Biochemist: What is the starting design, and how does it sit on its target?

The target is a DUF4286 domain-containing protein from unclassified Xanthomonadaceae, possibly just one domain of it: MVFYEVNLRIDADIATEYRLWLAEHIQEMLSVPGFVDAEVLEVIDPAAPADRVQLSVRYRVHGMAALQDYFEHRAAKMREAGMARFGGRFQAERRILQSTPLT

The binder is a 125-residue nanobody: QVQLVETGGGLVQTGGSLRLSCKASGRIFDNTIMGWFRQAPGKERDFVAKIKWGDGSTTYADSVKGRFTISRDNASNMVYLLMNNLKPEDTAVYYCAADLLGGDSSTNRYFYDYWGQGTQVTVSS

Structural biologist: It lies across a helical stretch and a neighbouring strand, mostly through CDR3. There, binder Leu100 and Leu101 rest on target Met83, and Leu101 also meets Phe90 and pairs its backbone with Ala92. Binder Tyr110 and Phe111 share target Phe71, while Asp99 and Asp113 form salt bridges with target Arg94 and Arg79, respectively. From CDR1, Phe29 covers target Met83, Gly87 and Gly88, and Asn31 leans on Gln91.

Numbering runs sequentially along each chain, with no antibody scheme. All structures and effects here come from computer predictions, and none is confirmed by experiment. Each round tests a binder replacement against the baseline, the best design so far.

Biochemist: What does p.Phe111Tyr do in CDR3?

Structural biologist: It is predicted to strengthen binding and enters the baseline. The ring stays against target Phe71 and Arg94 but leaves Ile96, while binder Leu101 gains packing on target Ala92. Tyrosine keeps the aromatic surface and adds a hydroxyl that may suit the polar surroundings of an arginine, though no new hydrogen bond appears.

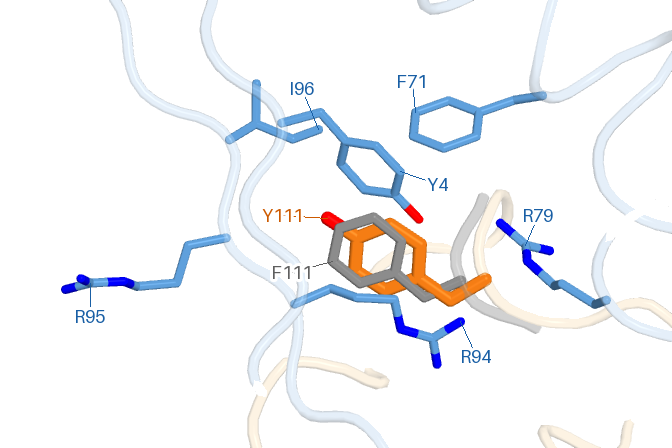
Binder p.Phe111Tyr, with the old side chain gray, the new one orange and target residues, including Phe71, Arg94 and Ile96, blue. Throughout, dashed lines are the polar contacts of just the one model drawn; a bond that most other predictions lack is treated as absent in the text.

Biochemist: And p.Asn31Leu, in CDR1?

Structural biologist: Predicted binding weakens greatly, so Asn31 stays. The asparagine lies against target Gln91, whereas the leucine variant has no reliable placement on the target. A polar amide may be a better neighbour for glutamine than a hydrocarbon is, but that is only an inference.

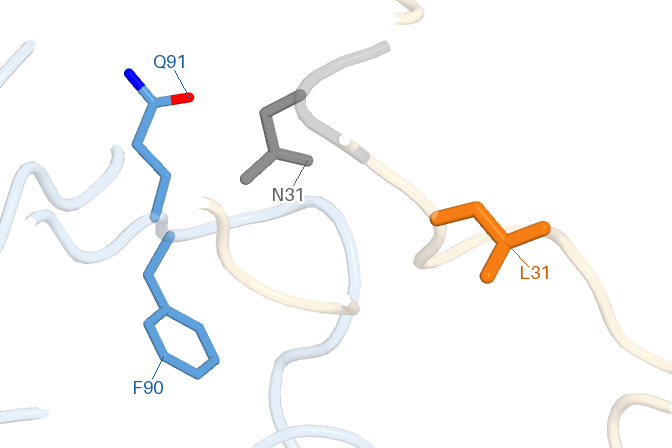
Binder p.Asn31Leu, laid onto the earlier design's pose, beside target Phe90 and Gln91.

Biochemist: How does p.Asp113Tyr fare in CDR3?

Structural biologist: It is predicted to weaken binding sharply and is dropped. Asp113 touches target Ala76 and forms a salt bridge with Arg79 in the helix. Tyrosine contacts both but has no negative charge, which suggests that packing cannot stand in for the ion pair.

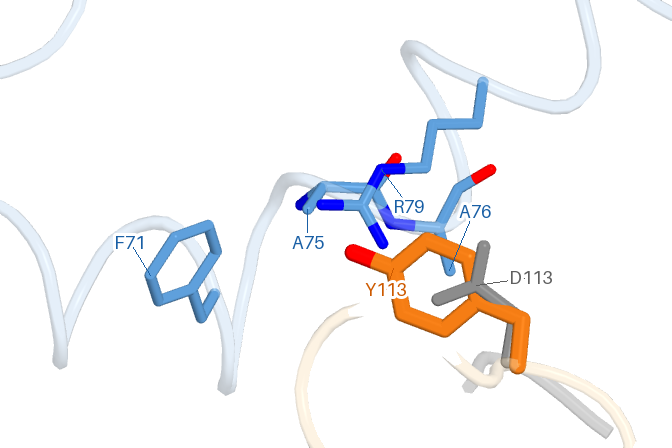
Binder p.Asp113Tyr near target Ala75, Ala76 and Arg79.

Biochemist: What about p.Asp99Ile, near the start of CDR3?

Structural biologist: A large weakening of binding is predicted, and the baseline stands. The salt bridge with target Arg94 gives way to a glancing contact. Binder Gly103 and Tyr111 gain hydrogen bonds to the target strand, but Asp104 and Tyr110 lose theirs to target Glu93 and Glu72. A branched, nonpolar side chain here seems to rearrange the loop unfavorably.

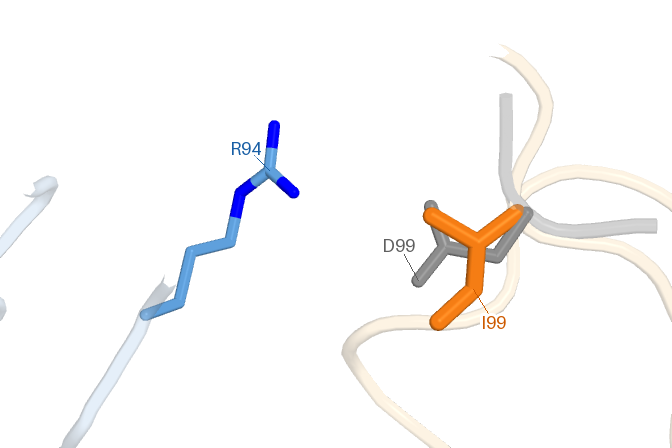
Binder p.Asp99Ile with target Arg94.

Biochemist: Where does p.Ser105Lys lead, in the middle of that loop?

Structural biologist: To much weaker predicted binding, so it is set aside. Ser105 hydrogen-bonds to target Glu93 and the backbone of Arg94. Lysine instead forms a salt bridge with target Glu80, in a shifted pose where binder Tyr111 loses target Phe71. The new ion pair apparently cannot repay the loss of the original fit.

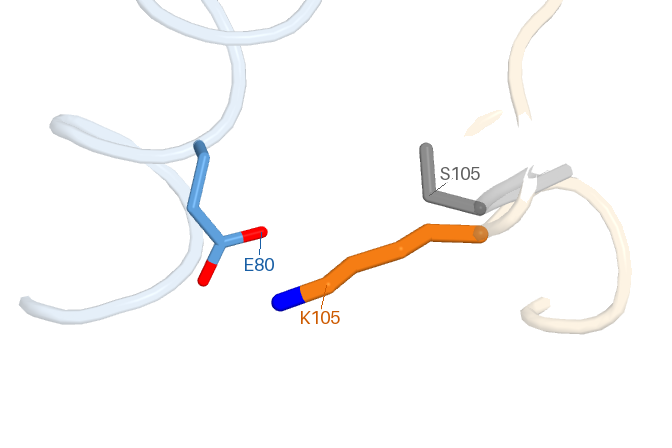
Binder p.Ser105Lys with target Glu80, the old binder laid onto the new pose.

Biochemist: What happens next door with p.Asp104Glu?

Structural biologist: This replacement is predicted to weaken binding, and Asp104 remains. Both residues make a backbone hydrogen bond to target Glu93, so the contacts do not explain the difference. The charge is unchanged, leaving glutamate's extra length and flexibility as possible causes.

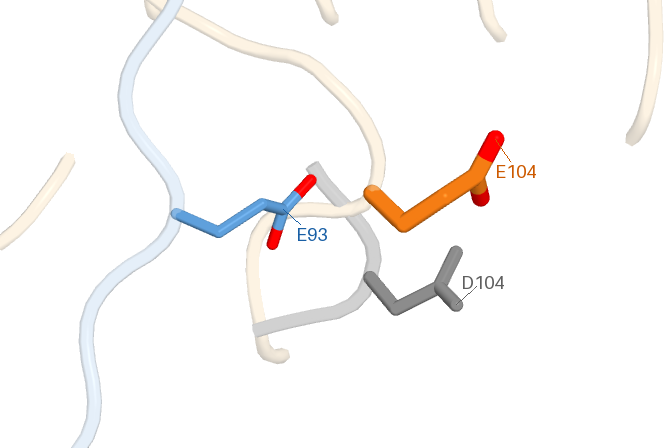
Binder p.Asp104Glu beside target Glu93.

Biochemist: Back in CDR1, what comes of p.Arg27Pro?

Structural biologist: Binding is predicted to weaken severely, and proline is not kept. Arg27 only grazes target Met83, Ala84 and Gly87, and proline makes no lasting contact. So little is lost that I suspect the backbone: proline restricts its angles and removes an amide hydrogen, which could reshape CDR1.

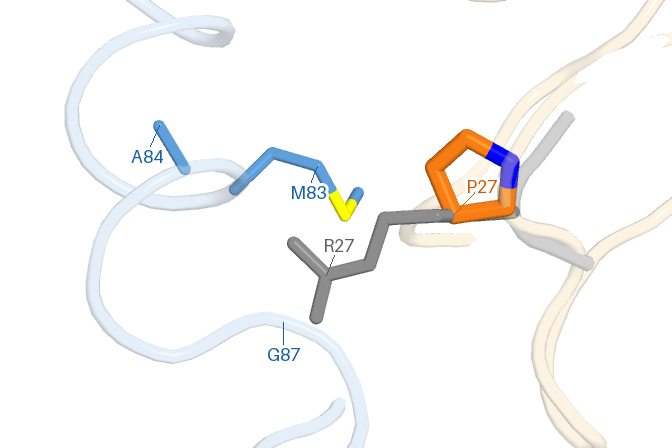
Binder p.Arg27Pro near target Met83, Ala84 and Gly87.

Biochemist: What does the round with p.Asn31Trp show?

Structural biologist: Tryptophan is predicted to weaken binding, leaving the baseline as it is. The ring keeps target Gln91 and adds Gly88, and binder Gln1 reaches target Met83. However, binder Leu101, Ser105 and Asp113 lose contacts with target Ala92, Glu93 and Ala76, respectively. Extra bulk in CDR1 may come at the expense of how CDR3 sits.

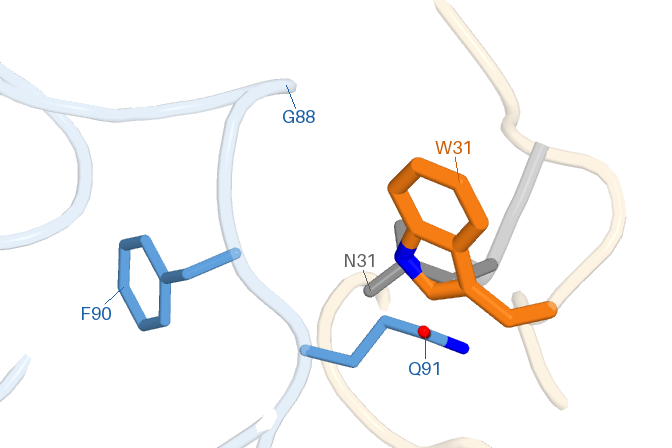
Binder p.Asn31Trp with target Gly88, Phe90 and Gln91.

Biochemist: And p.Tyr110Glu, in CDR3?

Structural biologist: The prediction is far weaker binding, so Tyr110 stays. In the baseline it rests on target Gln68, Phe71 and Glu72, and hydrogen-bonds to Glu72 and, through its backbone, to Arg79. With glutamate, no dependable pose emerges. Removing the ring and bringing a negative charge near Glu72 could both contribute.

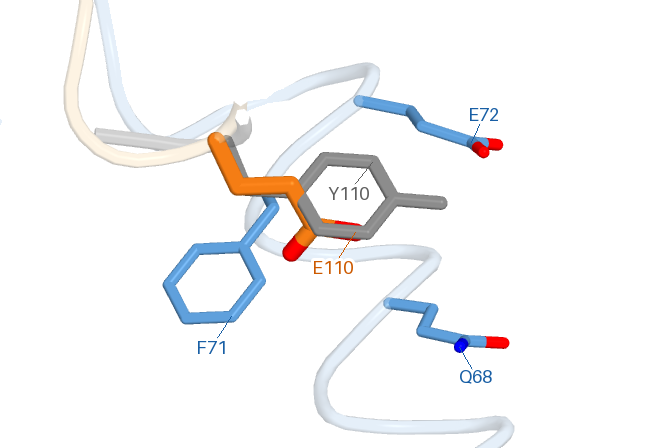
Binder p.Tyr110Glu, laid onto the earlier design's pose, with target Gln68, Phe71 and Glu72.

Biochemist: How does p.Asp99Asn compare with the baseline?

Structural biologist: It is predicted to strengthen binding and is carried forward along with Tyr111. The salt bridge with target Arg94 fades to a marginal contact, while binder Leu101 gains packing on that arginine. Binder Asp104 and Ser105 lose backbone hydrogen bonds to target Glu93, so the contacts do not readily explain the gain. Taken with the isoleucine result, it suggests that position 99 needs a small polar side chain more than a charge.

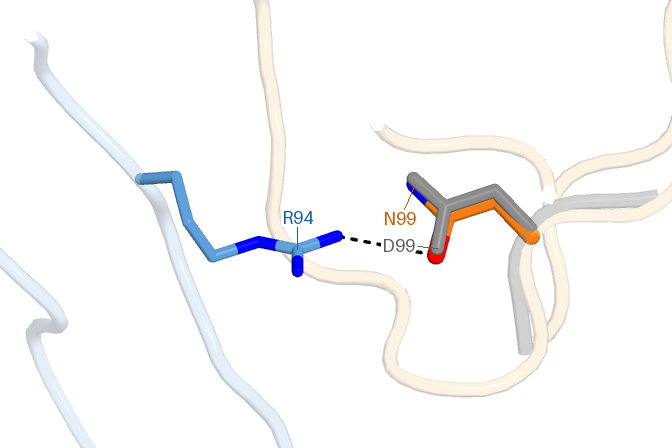
Binder p.Asp99Asn with target Arg94.

Biochemist: What is the effect of p.Leu101Ile, also in CDR3?

Structural biologist: Here the prediction is stronger binding, and Ile101 joins the baseline. Both side chains lie against target Arg79, Met83, Phe90 and Ala92, but isoleucine trades Arg94 for Gln91. Its own backbone bond to target Ala92 goes, as does the bond from binder Asn31 to target Phe90. Meanwhile, binder Asp104 pairs its backbone with Ala92, and Ser105 regains its backbone bond to Glu93. Branching closer to the main chain may settle the loop along the strand while keeping the hydrophobic patch covered.

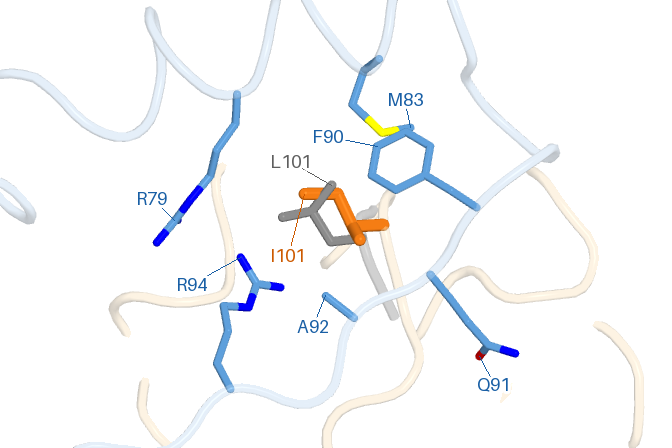
Binder p.Leu101Ile among target Arg79, Met83, Phe90, Gln91, Ala92 and Arg94.

Biochemist: On that baseline, what does p.Asp104Leu do?

Structural biologist: It is predicted to weaken binding heavily and is discarded. Asp104 now has a salt bridge with target Arg94 and hydrogen bonds to the backbones of Ala92 and Arg94, despite the like charge of nearby Glu93. Leucine merely brushes Ala92 and Glu93. There are small gains elsewhere, but binder Phe29, Asn99 and Ile101 all lose contacts, so the aspartate may steady much of the interface.

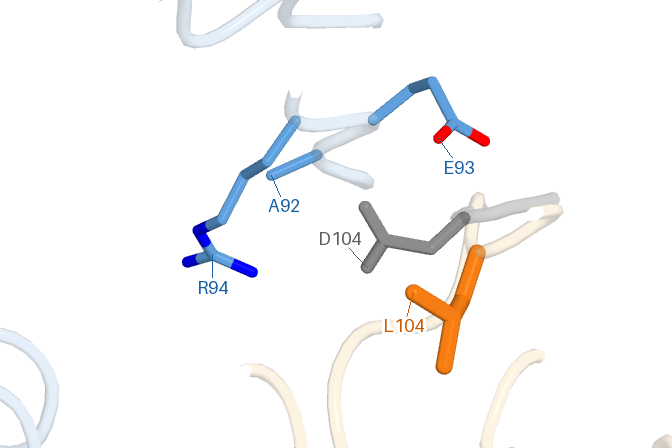
Binder p.Asp104Leu with target Ala92, Glu93 and Arg94.

Biochemist: And p.Asp104Gly?

Structural biologist: Predicted binding again weakens greatly, and the baseline holds. This variant cannot be placed on the target with confidence. Glycine removes the carboxylate that meets target Arg94 and probably loosens the loop too.

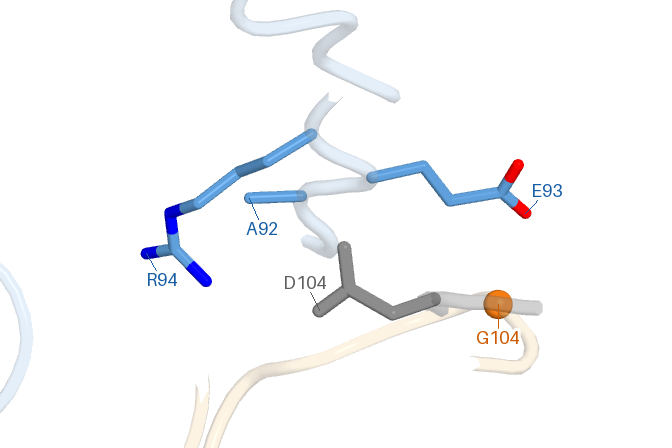
Binder p.Asp104Gly near target Ala92, Glu93 and Arg94.

Biochemist: What about reversing the charge with p.Asp104Arg?

Structural biologist: That is predicted to weaken binding by a wide margin, so aspartate is retained. Arginine lies against target Glu93 and bonds to it through the backbone, but forms no salt bridge. The link to target Arg94 disappears, and binder Asn99, Gly102 and Ser105 lose hydrogen bonds to the strand. Since glutamate also fared worse on an earlier baseline, this position seems to need both a negative charge and a short reach.

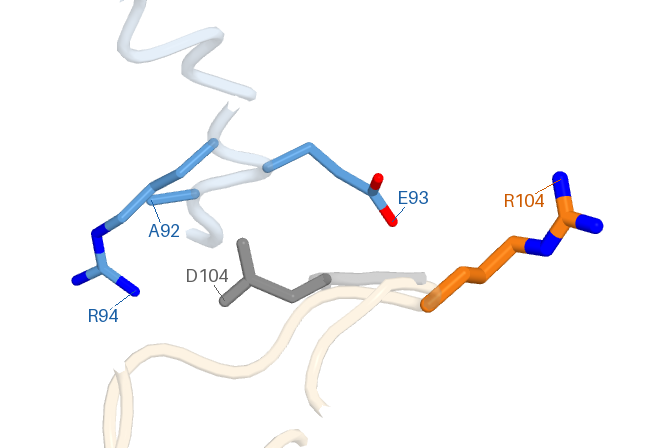
Binder p.Asp104Arg with target Ala92, Glu93 and Arg94.

Biochemist: How does p.Asp113Pro turn out?

Structural biologist: Much weaker binding is predicted, and the replacement is left behind. The aspartate's contacts with target Ala76 and Arg79 give way to an uncertain pose. Like tyrosine, proline cannot supply the salt bridge, and it may also distort the base of CDR3.

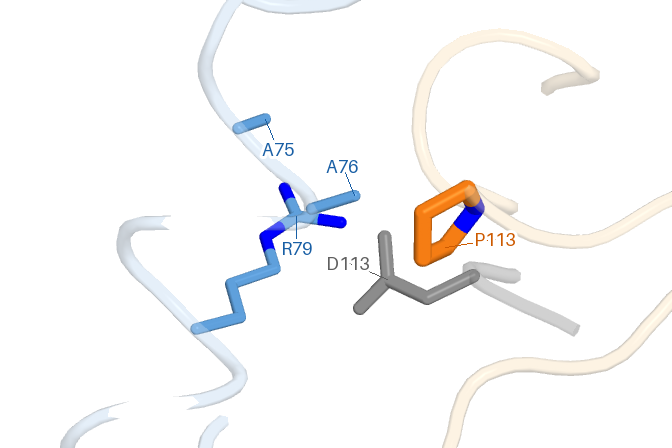
Binder p.Asp113Pro near target Ala75, Ala76 and Arg79.

Biochemist: What follows from p.Ser106Gly in CDR3?

Structural biologist: It is predicted to weaken binding, so Ser106 stays. Serine hardly reaches target Glu93, and glycine has no stable contact. Binder Asn31 gains a hydrogen bond to target Gln91, but Asn99 loses its bond to Arg94 and Ile101 comes away from Arg79 and Gln91. Added flexibility may unsettle the parts of the loop that do meet the target.

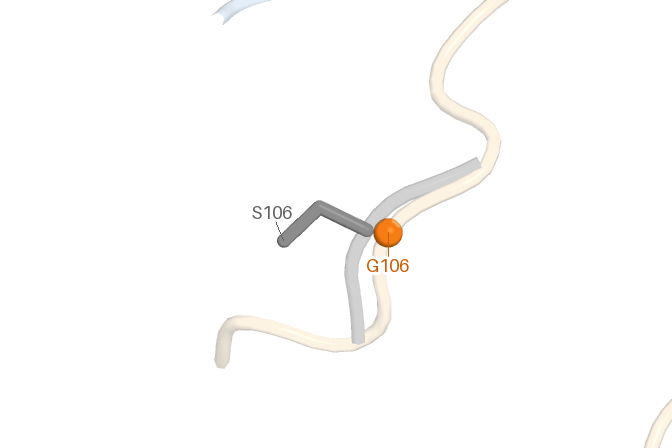
Binder p.Ser106Gly, with no target residue close enough to be drawn.

Biochemist: And p.Arg27Leu in CDR1?

Structural biologist: Predicted binding is essentially unchanged, and the baseline keeps Arg27. Leucine gives up the faint contacts with target Met83, Ala84 and Gly87 at no evident cost. That supports the idea that proline's penalty comes from its backbone constraints.

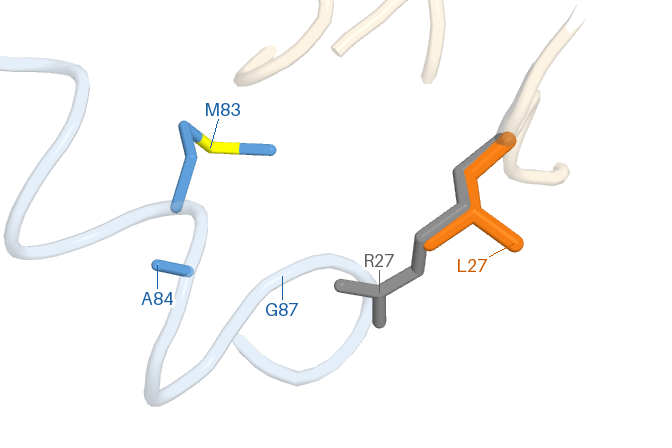
Binder p.Arg27Leu near target Met83, Ala84 and Gly87.

Biochemist: Which design comes out best overall?

Structural biologist: The one combining p.Phe111Tyr, p.Asp99Asn and p.Leu101Ile. It is predicted to bind far more strongly than the starting design, with a confidently modelled interface.

Its sequence is: QVQLVETGGGLVQTGGSLRLSCKASGRIFDNTIMGWFRQAPGKERDFVAKIKWGDGSTTYADSVKGRFTISRDNASNMVYLLMNNLKPEDTAVYYCAANLIGGDSSTNRYYYDYWGQGTQVTVSS

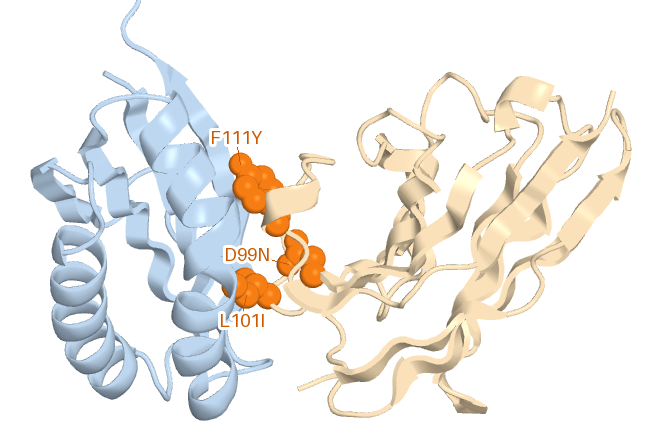
The whole final complex, with the target pale blue, the binder pale orange and the side chains that differ from the start as orange spheres.

Biochemist: So what does this target want from a binder?

Structural biologist: The predictions favor hydrophobic cover around target Met83 and Phe90, supplied by binder Phe29, Leu100 and Ile101, with isoleucine preferred over leucine at 101. Against target Phe71, they favor tyrosines at binder positions 110 and 111, the former also hydrogen-bonding to target Gln68 and Glu72.

They also favor an aspartate for each target arginine at the site: binder Asp113 for Arg79 and Asp104 for Arg94. Small polar side chains suit binder positions 31, 99 and 105. Neutral Asn99 hydrogen-bonds to target Arg94 in the final design and Ser105 to Glu93, while the backbones of binder Gly102 and Asp104 pair with target Ala92.

The predictions argue against replacing Asp104 or Asp113, against large hydrophobic residues at 31 or 99, and against lysine at 105 or glutamate at 110. They also disfavor proline at 27 and glycine at 106, although those positions scarcely meet the target. What fares best here are subtle changes of shape or polarity that keep CDR3 seated between helix and strand.